The target was a YfgM family protein from Erwinia amylovora.

Target sequence: QDSGSREVSAAYQQVTTALDASKPASIAAAAKIASENSNTYGALASLDVAKRYIDNNQLDKAAEQLQSGLKNTQDANLQAVLNLSLARIHLQQKLPDAVLKTM

Starting binder sequence: DEEDKRIEKLLAAAEKILAALAKFMKEAEEDSEESEEDRREFRKMSKILDMLIDMLEILIREAFRRKLREELRR

Here is the predicted structure of the unmutated complex.
Amino acid sequence: QDSGSREVSAAYQQVTTALDASKPASIAAAAKIASENSNTYGALASLDVAKRYIDNNQLDKAAEQLQSGLKNTQDANLQAVLNLSLARIHLQQKLPDAVLKTM
Amino acid sequence: DEEDKRIEKLLAAAEKILAALAKFMKEAEEDSEESEEDRREFRKMSKILDMLIDMLEILIREAFRRKLREELRR
């Protein structure tokens, strides 16, 4: 039975739809859905939301989403991508010690 | 699988560049003299890192979309 998979797919699709609207309130709504979805697809959604925040130069909010995604997945490759994106933000914030520590 | 191996290779390359950039930034803070060549190299490596991150995001997103599609077919 995969009813849980359909619920996760619906939440991920809601994030994708909100980000397509490209409005600040829609991005914030997407962030809330991603953070509240405590599974790997919520973490994948957090990666998408963070990218939108980075494009808008909202680095603190992007980092918050990436940290949320890290808590929501045990997939090693996804965790590594989330960590890499977070470290890239730390580099832009001129925090090289934080970058090296994640390594 | 083959897709995971591609992601792992790109991750390793990105992490190496990231570490080099962080070390460059620390060294620039300690050395008050920084050449234009150093700044140019930093920018070049940053662009490569950004490209690798973009590629990784595409690959990881597609990997999980495939897994979800397979789950829904059942």
């Amino acid at each position: 039975q995969d009813s849980g998979s359909r619920e996760v797919s619906a939440a991920y699709q809601q994030v994708t739809t909100a980000l397509d609207a490209s409005k600040p309130a829609s991005i914030a709504a997407a962030a809330k859905i991603a953070s509240e979805n405590s599974n790997t697809y919520g973490a994948l959604a957090s990666l998408d939301v963070a990218k939108r925040y980075i494009d808008n130069n909202q680095l603190d909010k992007a980092a918050e989403q990436l940290q949320s995604g890290l808590k929501n997945t045990q997939d090693a490759n996804l965790q590594a991508v989330l960590n890499l994106s977070l470290a890239r933000i730390h580099l832009q914030q001129k925090l090289p010690d934080a970058v090296l520590k994640t390594m | 699988d083959e897709e995971d191996k591609r992601i792992e290779k790109l991750l390793a390359a990105a992490e190496k560049i990231l570490a080099a950039l962080a070390k460059f930034m620390k060294e620039a803070e300690e050395d008050s003299e920084e050449s234009e060549e150093d700044r140019r190299e930093f920018r070049k490596m940053s662009k490569i890192l950004d490209m690798l991150i973009d590629m990784l995001e595409i690959l990881i997103r597609e990997a999980f979309r495939r897994k979800l599609r397979e789950e829904l077919r059942r």

All structures and effects on binding described here were computed, and none was measured.

## Step 1: M25A/E57L

In the binder's first helix, M25 lay against the target's L91, K94 and P96. In its second, E57 touched target L47 and formed a salt bridge with K51. M25A/E57L was predicted to leave binding about the same, and the starting design was retained. A25 only grazed L91 and P96, while L57 rested on L47 and K51 without the charge pairing. Either both mutations mattered little or their effects cancelled.

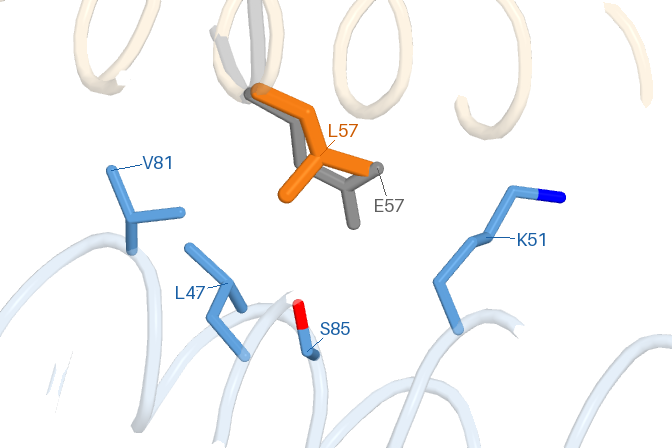
E57L is shown with target L47, K51, V81 and S85, with the old side chain in gray, the new one in orange and target residues in blue. Throughout, dashed lines are the polar contacts of just the one model drawn; a bond that most other predictions lack is treated as absent in the text.

## Step 2: R74K

R74, at the binder's C-terminus, had no lasting contact with the target. Predicted binding was essentially unchanged by R74K, which was not kept. Lysine also stayed clear of the target, so this was an exchange of positive side chains outside the interface.

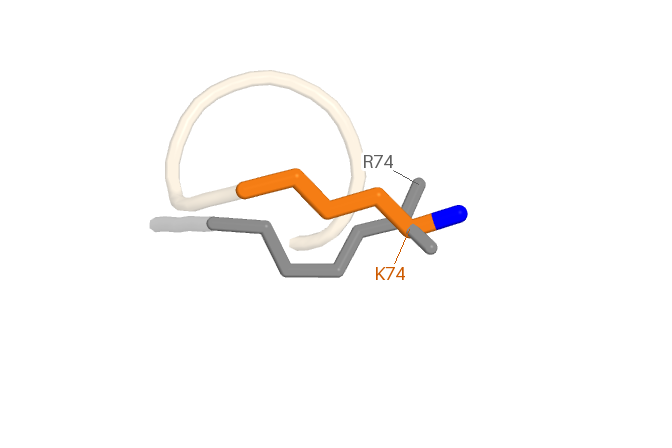
R74K is shown with no target residue near enough to be drawn.

## Step 3: L11V/M25L

Both mutations fell in the first helix, where L11 met target A80 and V81, and M25 met L91, K94 and P96. The pair made no appreciable difference to predicted binding and was set aside. V11 touched A80 and L84, and L25 kept the methionine's partners. Both sites seemed to accept another aliphatic side chain.

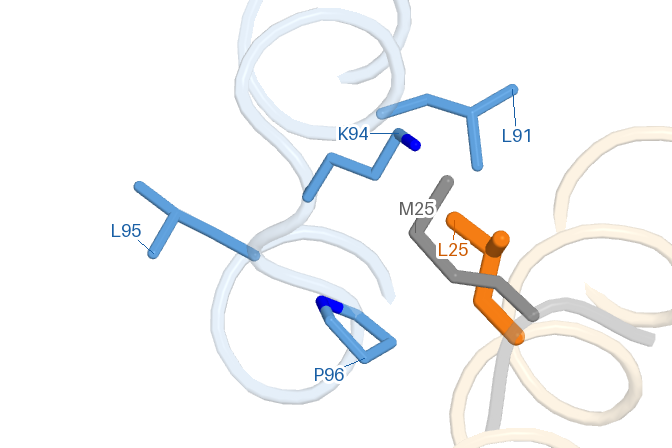
M25L is shown beside target L91, K94, L95 and P96.

## Step 4: L49P/L56F

In the second helix, L49 leaned on target R88, and L56 brushed V81 and L84. L49P/L56F was predicted to impair binding severely and was discarded. P49 lost hold of R88, and F56 made no closer contact than leucine had. In the other helix, binder I7 left target N77 and L18 shifted from A87 and V99 to L84. Proline lacks the amide hydrogen needed for helical hydrogen bonding and may have distorted the binder, although the bulky phenylalanine could also have contributed.

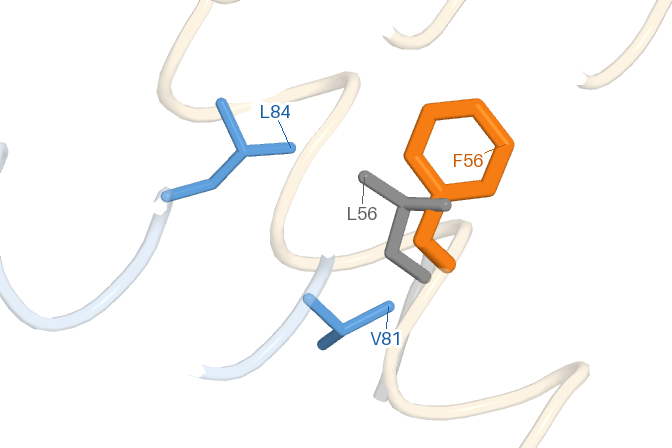
L56F is shown beside target V81 and L84.

## Step 5: M25L/R61P

M25L again replaced the side chain lying on target L91, K94 and P96, while R61P replaced a second-helix arginine paired with target D48. Binding was predicted to stay much as it was, and neither mutation was adopted. L25 touched only P96, and P61 met L44. Binder D54 switched its salt bridge from K51 to R88. The D48 pairing appeared dispensable here, but the contacts did not explain why a helical proline was tolerated.

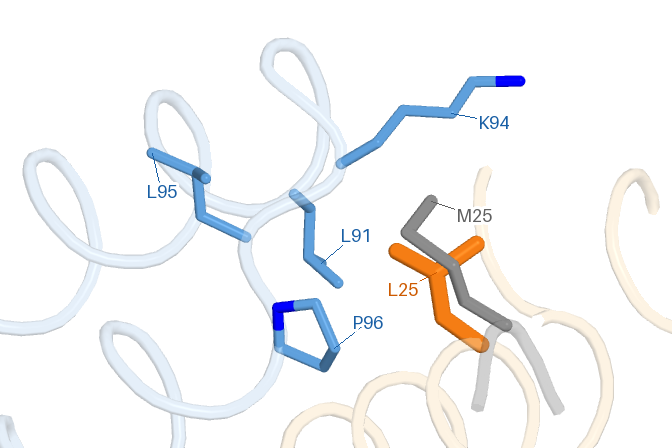
M25L is shown with target L91, K94, L95 and P96.

## Step 6: M25L/F64H

The same replacement of M25, next to target L91, K94 and P96, was combined with one at F64, which sat on T40, D75 and L78 from the second helix. The predicted effect was negligible, so the starting design remained the best design so far. L25 touched L91 and P96. H64 met T40, L44 and D75 and hydrogen-bonded to D75, which may have offset the loss of nonpolar contact with L78.

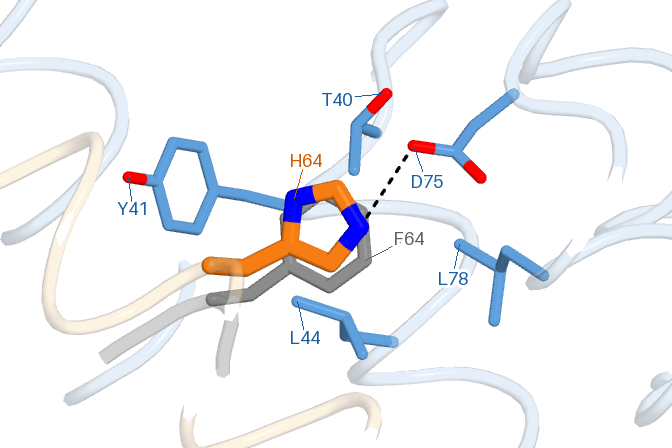
F64H is shown among target T40, Y41, L44, D75 and L78.

## Step 7: F64H/L72A

This step replaced F64, with its contacts to target T40, D75 and L78, together with L72, which lay on S5 and R6 at the end of the second helix. The combination was predicted to impair binding and was dropped. A72 no longer held the target, and H64 touched T40 and L44 without bonding to D75. Since F64H had been tolerated in step 6, shortening L72 was the likelier cause, though the missing hydrogen bond may have added to it.

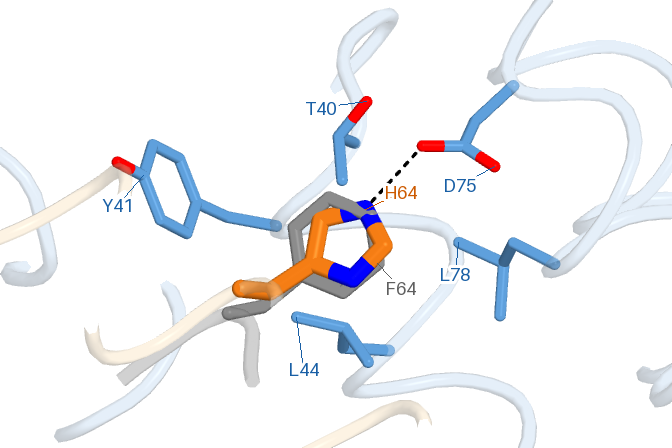
F64H is shown with target T40, Y41, L44, D75 and L78.

## Step 8: E57I

E57, which touched target L47 and paired with K51, was now mutated alone. E57I was predicted to improve binding, and the variant became the best design so far. I57 kept the L47 contact without the salt bridge, and binder R65 settled against target Y12. A nonpolar side chain probably suited L47 better than a carboxylate, which is costly to bury. Leucine had brought no net gain in step 1, perhaps because of its different shape or the accompanying M25A.

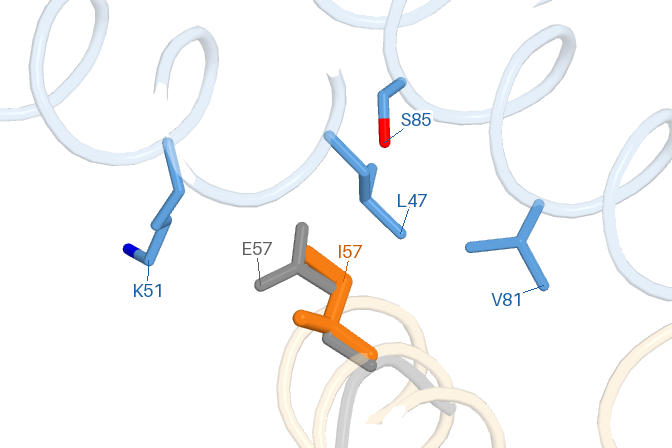
E57I is shown beside target L47, K51, V81 and S85.

## Step 9: L11I/A22Q

With I57 in place, first-helix L11 contacted target N77, A80, V81 and L84, and A22 fitted against P96, V99 and L100. L11I/A22Q left predicted binding about level with the best design so far and was not retained. I11 touched N77, A80 and V81. Q22 lost the alanine's partners and only skimmed L91, while binder L18 left V99, A19 left M103, and M25 and F42 met L95. Glutamine seemed too large for the original fit, but the neighbouring contacts may have rearranged enough to compensate.

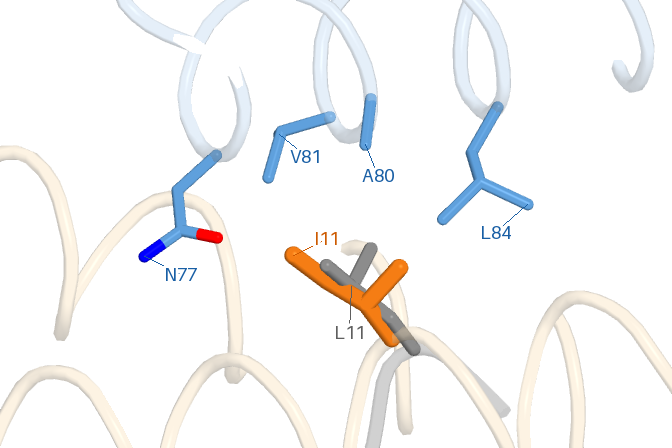
L11I is shown beside target N77, A80, V81 and L84.

## Step 10: L11I/E15Q

L11, lying on target N77, A80, V81 and L84, was mutated along with E15, which a helical turn away made only glancing contact with A80, L84 and M103. This pair was predicted to improve binding, and both mutations joined E57I in the best design so far. I11 preserved the leucine's contacts and Q15 rested on M103, although binder I60 lost touch with V81. A neutral amide may have sat more easily than a charge beside this nonpolar surface. Neither mutation was tested alone, so the gain belonged to the pair.

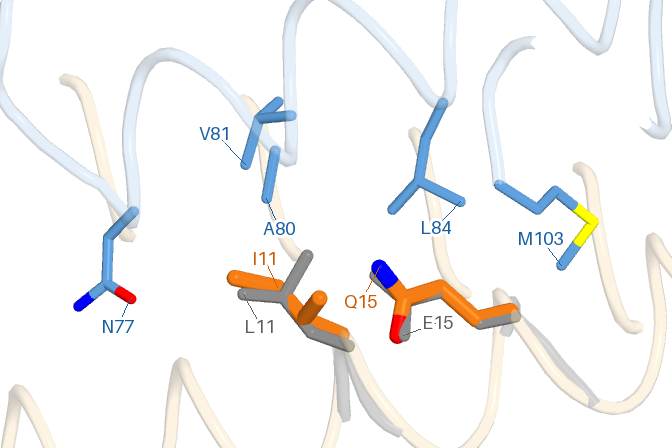
L11I and E15Q are shown with target N77, A80, V81, L84 and M103.

## Step 11: I11P/L21K

In the first helix, I11 covered target N77, A80, V81 and L84, and L21 touched L91. A large impairment of binding was predicted for I11P/L21K, and it was rejected. P11 retained only A80, while K21 still reached L91. Binder A19 left M103, R65 left Y12, and D54 lost its salt bridge to K51. Proline probably disturbed the helix while covering less of the target, and a charge beside L91 may have compounded the damage.

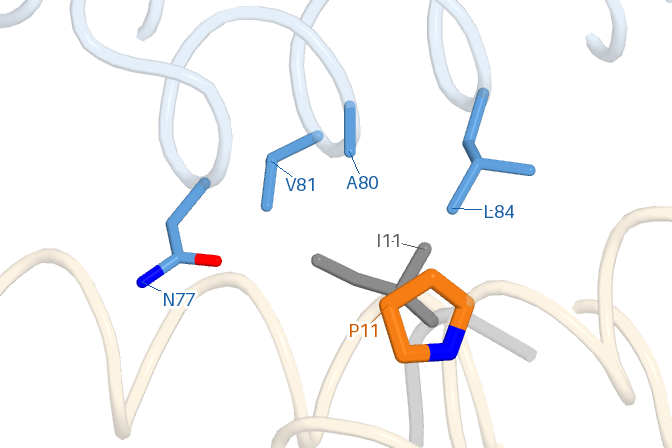
I11P is shown beside target N77, A80, V81 and L84.

## Step 12: I7V/I11R

Near the start of the first helix, I7 touched target N77, adjoining the patch of N77, A80, V81 and L84 under I11. I7V/I11R was predicted to impair binding and was not carried forward. V7 still met N77, but R11 contacted only A80 and L84. Binder L56 also left V81, and R65 left Y12. The likelier culprit was the charged arginine on a largely nonpolar patch, though the step did not separate the mutations.

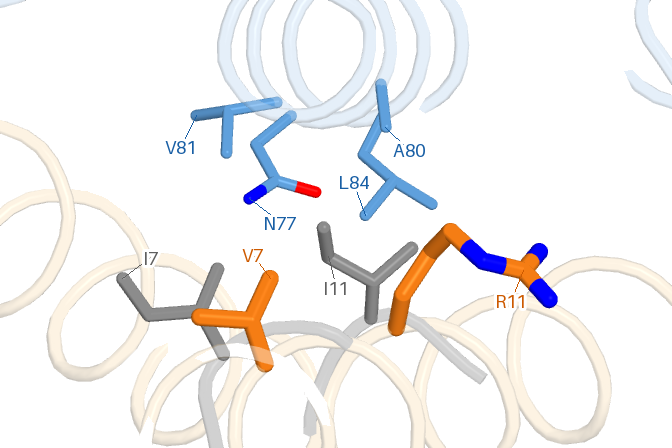
I7V and I11R are shown with target N77, A80, V81 and L84.

## Step 13: L68Y

Late in the second helix, L68 lay against target S9 and Y41, with a backbone hydrogen bond to Y41. On its own, L68Y was predicted to impair binding, so leucine stayed. Y68 touched S5, S9 and Y41 and hydrogen-bonded to the backbone of S5, but the bond to Y41 disappeared and binder L72 came away from S5 and R6. The larger ring apparently displaced its neighbour, costing more than its new contacts supplied.

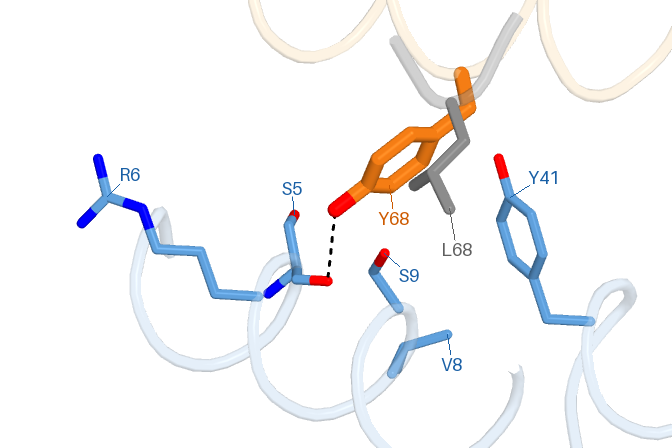
L68Y is shown among target S5, R6, V8, S9 and Y41.

## Step 14: R65T/E71H

In the same helix, R65 rested on target Y12, and E71 just reached S5. Predicted binding hardly moved with R65T/E71H, and the best design so far stood. T65 still touched Y12, and H71 only brushed Q1 and S5. Neither original charge appeared necessary.

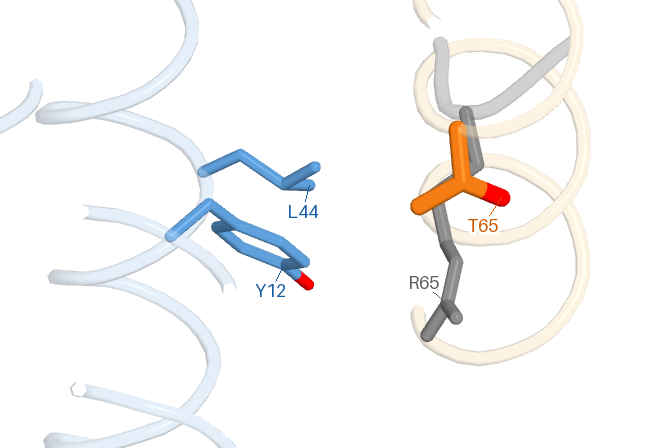
R65T is shown beside target Y12 and L44.

## Step 15: E8Q/L72F

E8, in the first helix, grazed target N77, while L72, in the second, lay on S5 and R6. Together, E8Q and L72F were predicted to impair binding greatly, and they were discarded. Each new residue kept its predecessor's contacts, although binder L49 lost R88 and F64 lost Y41. Phenylalanine may have been too bulky for the helix end, but these modest shifts did not explain so large an effect, and E8Q could not be excluded.

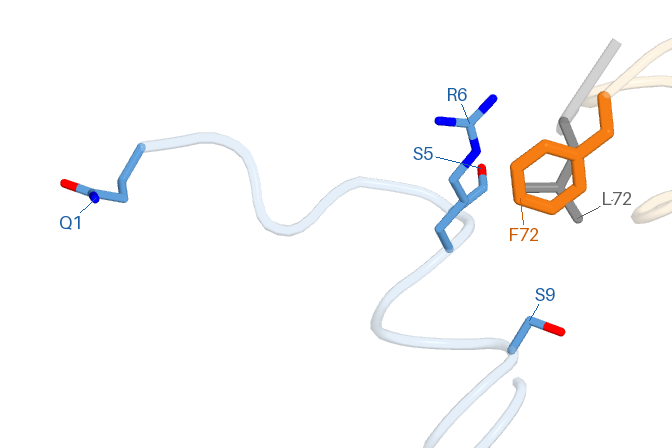
L72F is shown beside target Q1, S5, R6 and S9.

## Step 16: D50E/F64Y

In the second helix, D50 formed a salt bridge with target R88. F64 contacted T40, Y41, D75 and L78, with a backbone hydrogen bond to Y41. The prediction for D50E/F64Y was impaired binding, and the pair was dropped. E50 kept the salt bridge and lay along R88, while Y64 gained a hydrogen bond to D75 but lost L78. Binder L49 also left R88, and I11 left L84. Histidine had made a similar trade at position 64 without a net penalty in step 6, so tyrosine's bulk or the longer E50 may have been responsible.

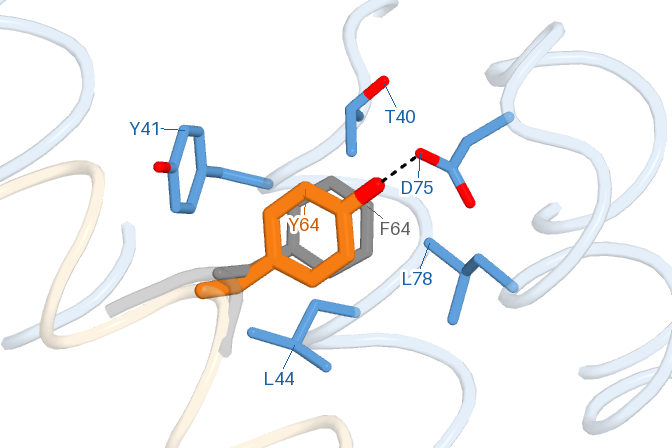
F64Y is shown among target T40, Y41, L44, D75 and L78.

## Step 17: K23I

K23, in the first helix, made no persistent contact with the target. K23I had no clear effect on predicted binding and was not adopted. I23 reached target L100, but this contact was probably too peripheral to matter.

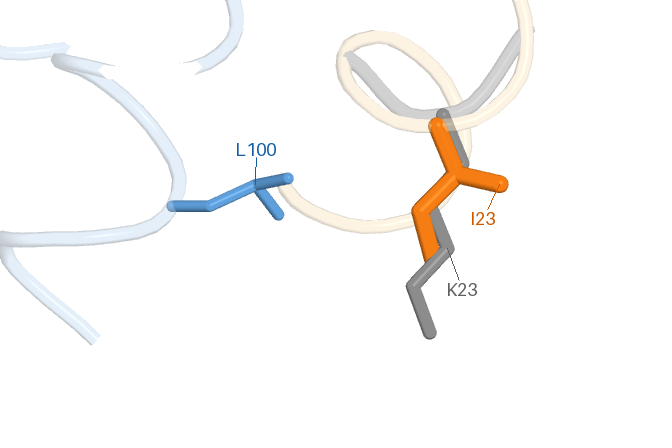
K23I is shown beside target L100.

## The final design

The best design overall came from step 10. It carried L11I/E15Q/E57I and was predicted to bind far better than the starting design, with a confidently modelled interface.

Final binder sequence: DEEDKRIEKLIAAAQKILAALAKFMKEAEEDSEESEEDRREFRKMSKILDMLIDMLIILIREAFRRKLREELRR

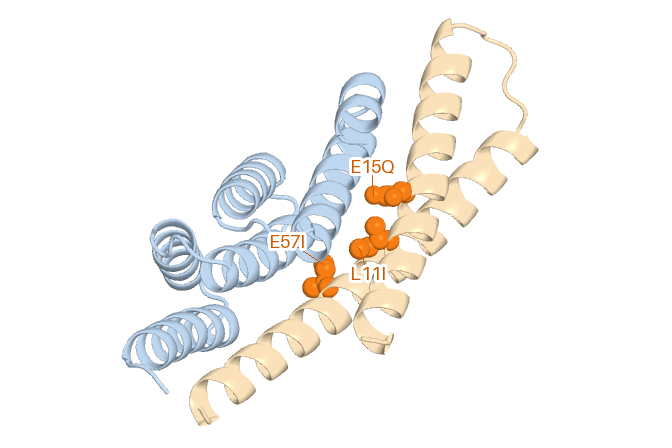
The final complex is shown with the target in pale blue, the binder in pale orange and the side chains that differ from the start as orange spheres.

## What the predictions favor

The predictions favored two helices presenting mostly nonpolar side chains. On the first, position 11 suited an aliphatic residue over target A80, V81 and L84, best as isoleucine paired with a neutral Q15 against M103. Binder L18, L21, A22 and M25 continued the interface across A87, L91, P96, V99 and L100, with position 25 tolerating substitution.

On the second helix, isoleucine at 57 against target L47 was the only mutation shown alone to improve predicted binding. L49, I53 and I60 lay along R88, L84 and L78. F64 and the medium-sized L68 and L72 held the region around T40, Y41 and the target's N-terminal helix. Salt bridges from binder K26, D50, D54 and R61 to D97, R88, K51 and D48 accompanied this packing, though not every charge pair appeared necessary.

The predictions argued against tyrosine at 68. Less certainly, because these mutations came in pairs, they disfavored proline at 11 or 49, positive charge at 11 or 21, phenylalanine at 56, alanine or phenylalanine at 72, and D50E with F64Y. An added hydrogen bond or peripheral contact was not enough to improve predicted binding, especially when existing packing was lost.